# Designing a minibinder against a WcaF family acetyltransferase

An exposed phenylalanine stands near the start of a helix in our target, a bacterial WcaF family acetyltransferase of extracellular polysaccharide biosynthesis. It marks one end of a hydrophobic patch flanked by lysines.

Target sequence: MKYQDLSKFSVPANFRGKNVFIVQLWWIVQATIFRLSPQFMYGFRAKLLRLFGAKIGHNVLIRNTAIITYPWKLEIGNNTWVGDDSVIYNLDDVFIGSNVAIAHRVYLCTGLHDTTKLTFDIQAKPIHIKDQTWLANDIFVGPGLTVGFGTVIGARSTVLHDMPDGMICYGYPCVPVKQRTIINDSTASV

Starting binder, 63 residues: SHHRTKPELFRAARAIKRIYKANGPLSEEDFTTFVRAFIIFFGGFDADDPELIEELKAFFRSD

A model of the two together, with the target as the first chain:
Amino acid sequence: MKYQDLSKFSVPANFRGKNVFIVQLWWIVQATIFRLSPQFMYGFRAKLLRLFGAKIGHNVLIRNTAIITYPWKLEIGNNTWVGDDSVIYNLDDVFIGSNVAIAHRVYLCTGLHDTTKLTFDIQAKPIHIKDQTWLANDIFVGPGLTVGFGTVIGARSTVLHDMPDGMICYGYPCVPVKQRTIINDSTASV
Amino acid sequence: SHHRTKPELFRAARAIKRIYKANGPLSEEDFTTFVRAFIIFFGGFDADDPELIEELKAFFRSD
């Protein structure tokens, strides 16, 4: 029984969204001046991403060891953090909102392969991380998924389905466990 | 302390011109990205200076 023949694999035309020269240039820039930049130079790293086509809001704190595959397929809102060694594997668009805390070693994976095809065809599906979320350490988010507004994903969780708004979620597979709550006197009704 | 000079910038540009030429034509947007990234990599110049960007573009396009 033959399941795969990788000699017949090919990358579709325009899959990367930029000329191969720009793709290689970004790889070199990321491996050098981005990764080696002093940590406090958050503005410099954001500027480099914007130069390569990313839409990055204000006060975005991206650590120098973060890995972004294609900046031109990335949008990040305002006041968002991207922690050490986190990977935005964005073969398709990744949309990250405002006031999002992405911690360390978080993996956002837009890529997959069609396992029904001998050619192992590459596919990609977008990821949406909505506003005011917290993705804790060592989390995986699979392709085509949305993490809802205000939701917390607990450390080491594997997100294989959309997560609703306003929940604390964790586990393998990641599931909503309880509502996220805020201690605020203005939410108390008489 | 050492200052980066415009002749030094263009000597560095000459060193990589063959690599740029071998990778075929870029869109105007991508060419601007390349030139600005080069200026940032070299250091000591303003990568948002439109006059410098156009001067380097002309240099990279020349034979």

Every structure here, and every verdict on whether a change strengthens, weakens or preserves binding, is computed rather than measured.

Target residues are always labelled "target"; all others are the binder's. At the start, binder helix 2 lays T33, F34, A37, I40 and F41 across the patch, while N23 and L26 meet that phenylalanine, target F21. At the edges, E29 and D30 form salt bridges with target K18, and D48 with target K47. Each step modifies the reference, the best design so far, and is compared with it.

## Step 1: E29Y

If you make E29Y in this binder, predicted binding goes down sharply. E29, on helix 2, pairs with target K18, whereas the tyrosine variant cannot be placed reliably on the target. Lost charge or added bulk may be responsible. The reference keeps E29.

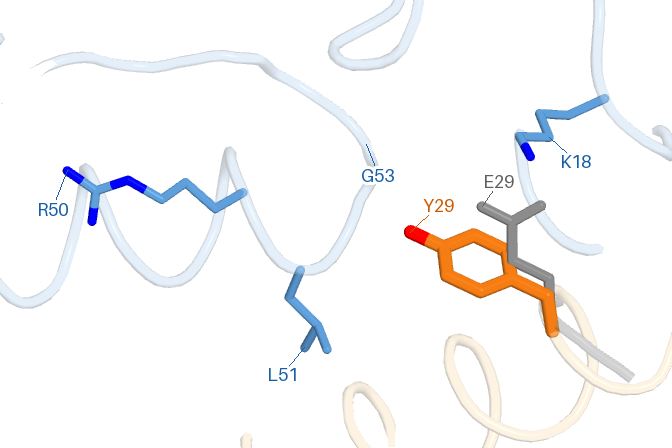
E29Y near target K18, R50 and L51, with the old side chain gray, the new one orange and target residues blue. Each close-up shows one of several predicted models, with close polar atoms joined by dashes; some don't hold up in repeat predictions, and the text doesn't count them.

## Step 2: N23Q

After N23Q, the binder is predicted to bind about as before. Either amide at this helix 1 position rests against target F21, so the extra length seems tolerated. Elsewhere, T33 stops packing against target L51. The substitution is not kept.

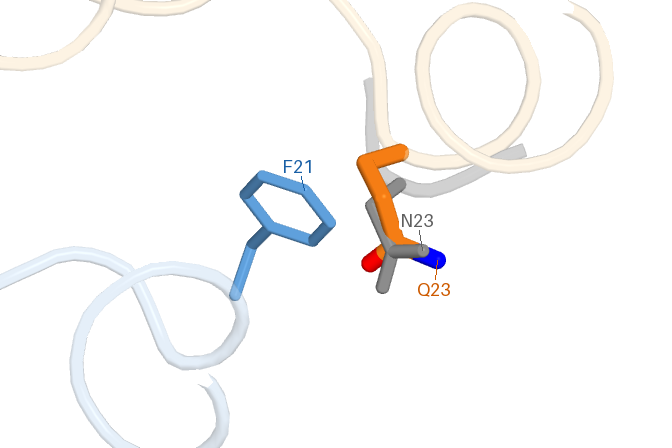
N23Q beside target F21.

## Step 3: N23M

In silico, N23M should greatly lower affinity. Methionine looks a natural partner for target F21, which N23 touches, yet no dependable complex emerges. Since glutamine is tolerated, the position may prefer a polar side chain. N23 stays.

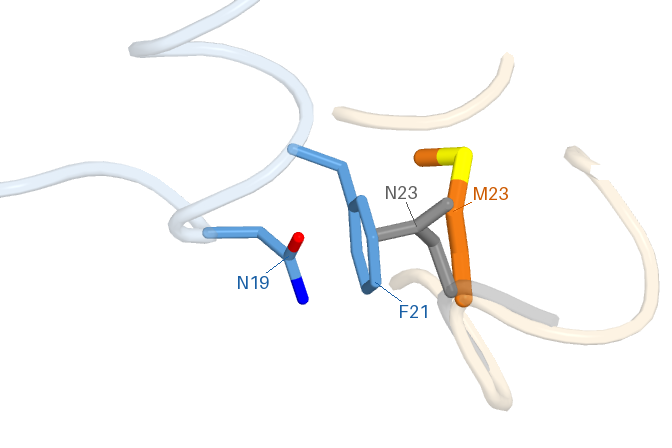
N23M with target N19 and F21.

## Step 4: D30S+R36E+A37L

Note that D30S+R36E+A37L severely weakens predicted affinity. In the reference's helix 2, D30 contacts target K18 and I22, R36 lies on target L51 near the like charge of target K47, and A37 meets target F52. The variant's placement is uncertain. Losing the D30 salt bridge may outweigh any relief of repulsion at 36, but the effects cannot be separated. None is kept.

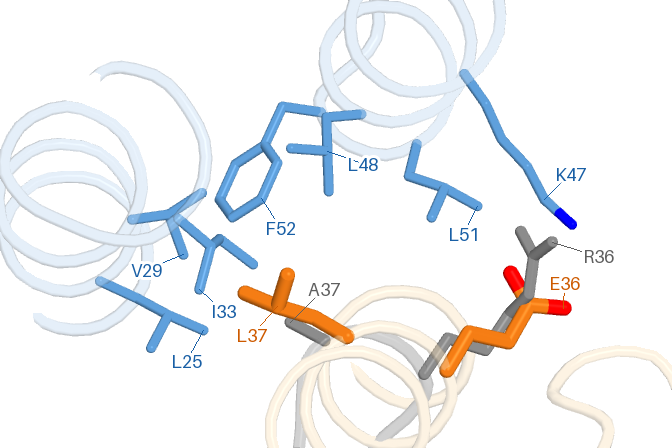
A37L and R36E with target V29, K47, L51 and F52.

## Step 5: A47E

With A47E, the binder is expected to bind more tightly. The loop alanine has no lasting contact, while glutamate both lies against target K47 and forms a salt bridge with it. Its reach and negative charge probably explain the gain. This design becomes the reference.

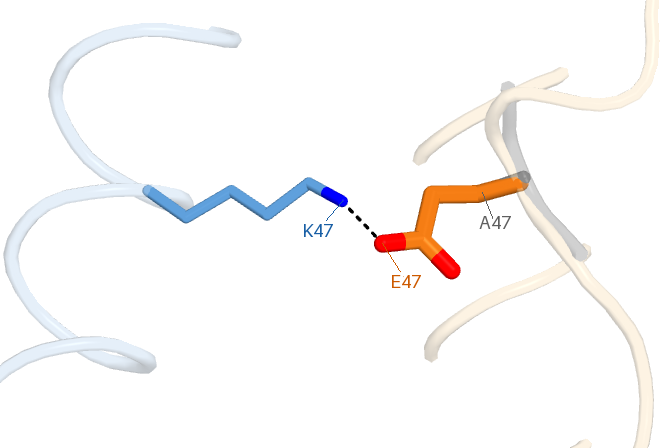
A47E beside target K47.

## Step 6: D30Q+F34A+R36H

If you make D30Q+F34A+R36H, computed binding falls steeply. These helix 2 substitutions remove a charge paired with target K18, a ring seated on target F21 and L25, and an arginine touching target L51. No trustworthy arrangement results. A hollow left by F34 is one plausible cause. The reference stands.

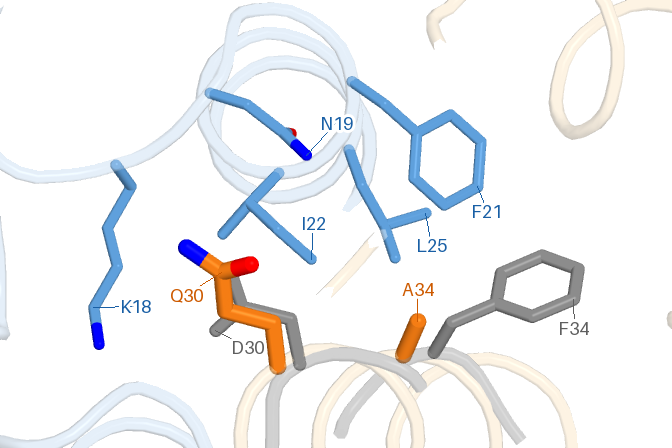
D30Q and F34A with target K18, F21, I22 and L25.

## Step 7: A37W

After A37W, the binder is predicted to bind far more loosely. Alanine fits against target F52, but the tryptophan variant finds no clear binding position. Its large, rigid rings probably hold helix 2 away from the patch. A37 stays.

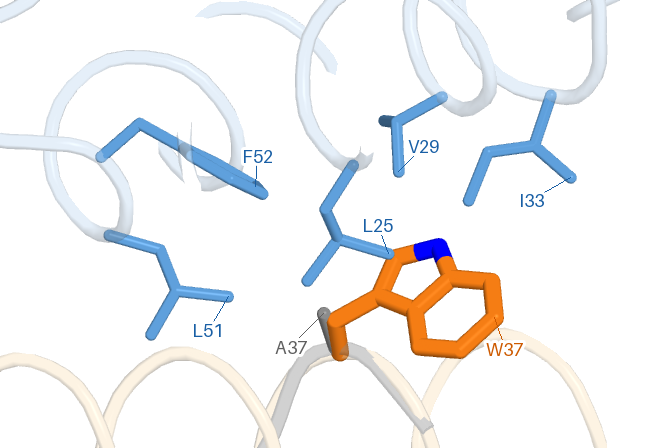
A37W among target L25, V29, I33 and F52.

## Step 8: D30W+A37W+I40V

In silico, D30W+A37W+I40V should lower affinity drastically. Besides placing tryptophan by target F52, it removes the acid at 30 that pairs with target K18 and shortens I40, which touches target F44 and L48. The new contacts are unclear. A37W is damaging alone, so we learn little about its companions, and all are dropped.

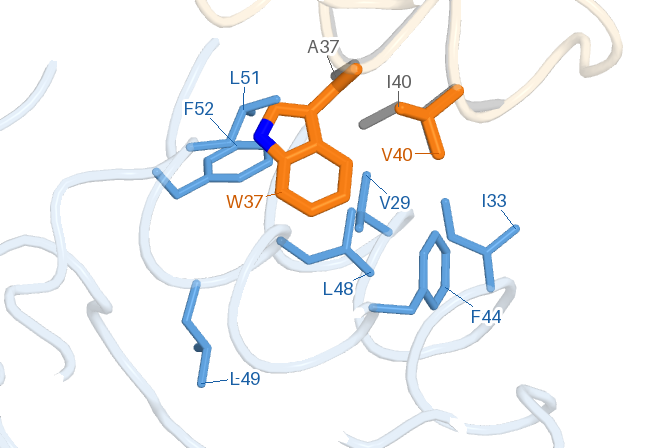
A37W and I40V, overlaid on the earlier design's pose, with target F44, L48 and F52.

## Step 9: I19Y+N23I+F41W

For I19Y+N23I+F41W, the prediction is much weaker affinity. Beforehand, I19 on helix 1 grazes target F21, N23 rests on that ring, and F41 on helix 2 meets target I33. Afterwards the complex is poorly defined. Larger aromatics may crowd the interface, or position 23 may miss its amide. The reference is unchanged.

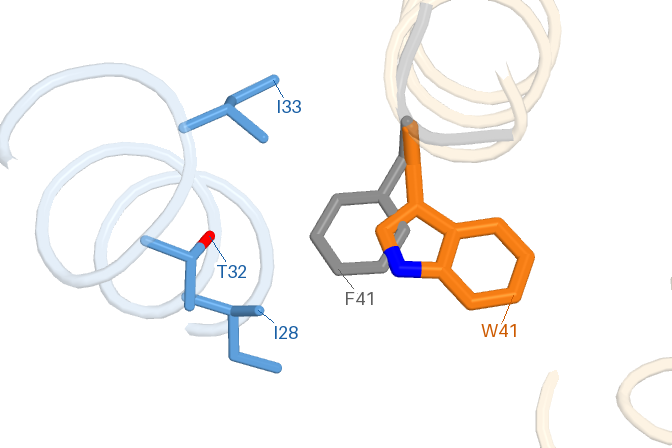
F41W, overlaid on the earlier design's pose, with target I28, T32 and I33.

## Step 10: N23Q+A37I+F41M

With N23Q+A37I+F41M, the binder is expected to bind more tightly. Q23 still meets target F21, and M41 takes over the contact with target I33. Where alanine reaches only target F52, I37 also reaches target L25 and V29. Meanwhile, T33 loses its packing against target L51, and I40 against target L48.

Better filling of the hydrophobic space at 37 is an attractive explanation, although no variant isolates it. All three substitutions enter the reference.

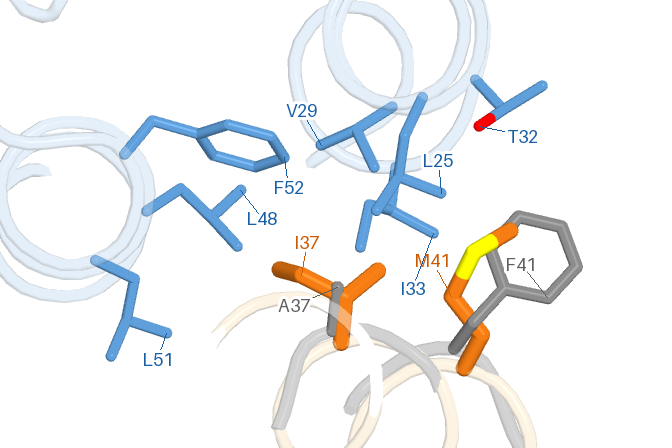
A37I and F41M with target L25, V29, I33 and F52.

## Step 11: P25V+E29Y+D48I

If you make P25V+E29Y+D48I, modelled binding drops a long way. In this reference, loop residue P25 brushes target N19, E29 only skims target K18, and loop residue D48 pairs with target K47. The variant has no convincing docked structure. E29Y, harmful alone earlier, could suffice, and losing the D48 charge may add to the cost. None is carried forward.

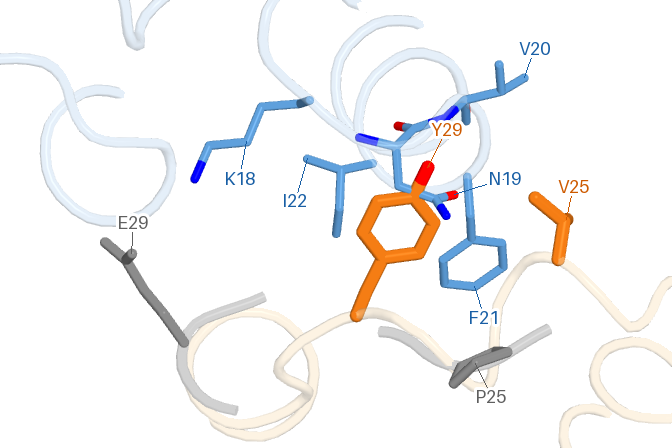
E29Y and P25V, overlaid on the earlier design's pose, with target K18, N19 and F21.

## Step 12: Q23I+I37V+M41L

After Q23I+I37V+M41L, the binder is predicted to bind much more loosely. I23 and L41 preserve the contacts with target F21 and I33, respectively. V37 retains target L25 and F52 but falls short of target V29. That gap, or the loss of polarity at 23, may matter, though the contacts hardly explain so large a drop. The reference stands.

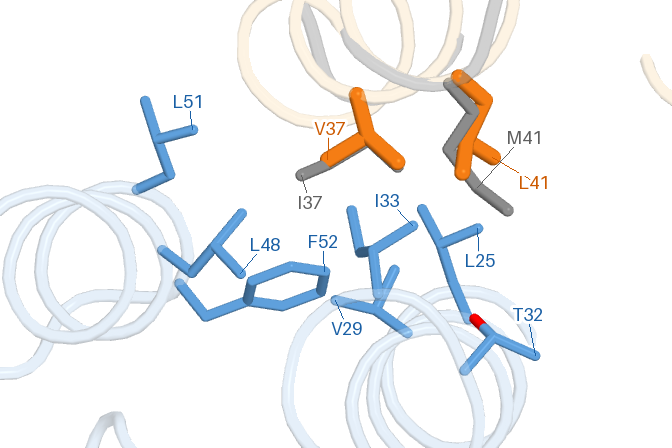
I37V and M41L with target L25, V29, I33 and F52.

## Step 13: T33Y

In silico, T33Y should cut affinity sharply. T33, on helix 2, hydrogen bonds to the backbone of target L51 and sits against target F52. With tyrosine, the binding mode is unresolved. Both residues carry a hydroxyl, but tyrosine holds it beyond a bulky ring, probably too far out to keep that bond. T33 stays.

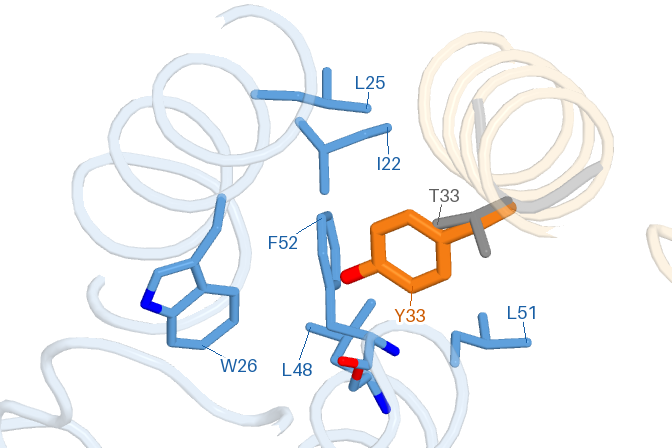
T33Y, overlaid on the earlier design's pose, with target L25, W26, L51 and F52.

## Step 14: F34T+I37F+E47Q

Note that F34T+I37F+E47Q greatly weakens computed affinity. It takes away the ring lying on target F21 and L25, enlarges the residue among target L25, V29 and F52, and neutralizes a partner of target K47. Any of these could hurt, and there is no reliable complex to inspect. All are discarded.

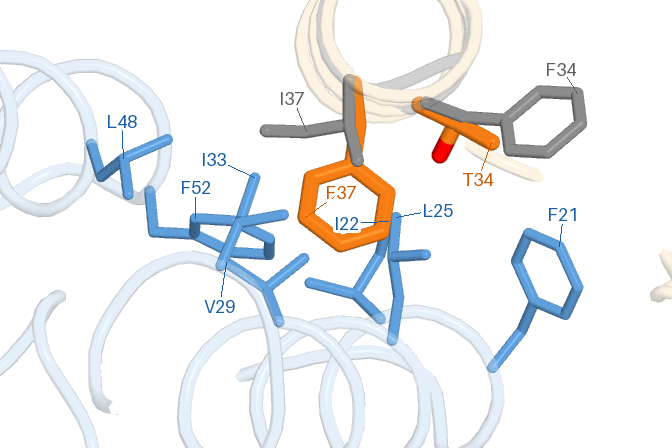
I37F and F34T, overlaid on the earlier design's pose, with target F21, L25, V29 and F52.

## Step 15: Y20F

With Y20F, the binder is expected to bind about as tightly as before. Y20, on helix 1, has no persistent contact, whereas F20, lacking the hydroxyl, settles against target F21. A new contact evidently need not bring a clear gain. The reference keeps Y20.

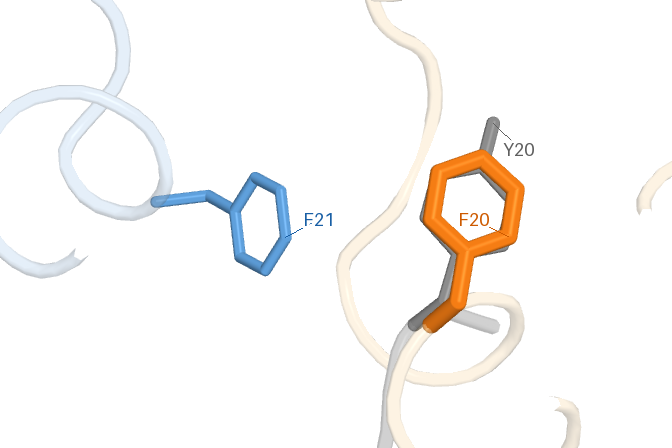
Y20F beside target F21.

## Step 16: H2R+Y20F+T32D

If you make H2R+Y20F+T32D, predicted binding goes up. F20 again gains contact with target F21. Position 2, in the N-terminal loop, and position 32, on helix 2, make no sustained target contact before or after. Since Y20F alone changes little, the contacts do not explain the improvement. All three substitutions join the reference.

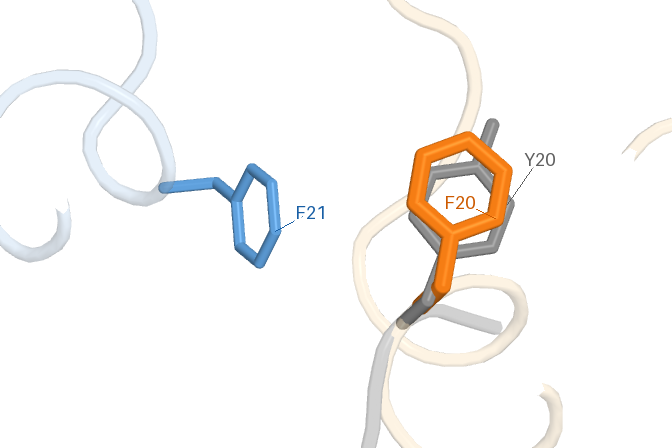
The Y20F substitution of this set, with target F21.

## Step 17: E47L

After E47L, the binder is predicted to bind more loosely. Leucine still touches target K47 and adds target L51, but cannot form glutamate's salt bridge. Charge pairing appears to be worth more here than extra hydrophobic contact. E47 stays.

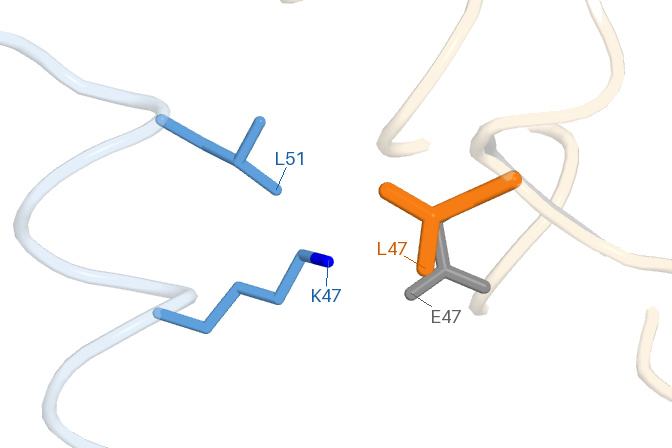
E47L with target K47 and L51.

## The final design

The best design comes from step 16 and carries H2R+Y20F+N23Q+T32D+A37I+F41M+A47E. It is predicted to bind far better than the start, with a confidently modelled interface.

Final sequence: SRHRTKPELFRAARAIKRIFKAQGPLSEEDFDTFVRIFIIMFGGFDEDDPELIEELKAFFRSD

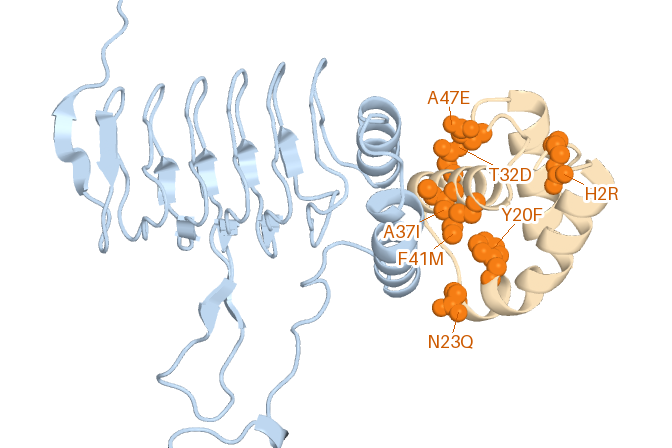
The final complex, with the target pale blue, the binder pale orange and side chains that differ from the start as orange spheres.

## What this target wants from a binder

The predictions favor a hydrophobic helix face with carefully sized side chains. Aromatic F34 covers target F21 and L25, branched I37 fits among target L25, V29 and F52, and I40 meets target F44. Small, polar T33 hydrogen bonds to the backbone of target L51, a residue that R36 also leans on. M41 is retained, but its contact with target I33 is not evident in the final model.

Around target F21, the favored design places F20, L26 and an amide at 23, where asparagine and glutamine serve about equally. At the edges, the predictions favor acids: E29 and D30 for target K18, and E47 and D48 for target K47. Single substitutions support this most directly at 29 and 47.

They argue against tryptophan at 37, tyrosine at 29 or 33, methionine at 23 and leucine at 47. Shrinking F34 or removing the charge at 30 or 48 also looks risky, although those changes appear only in combinations.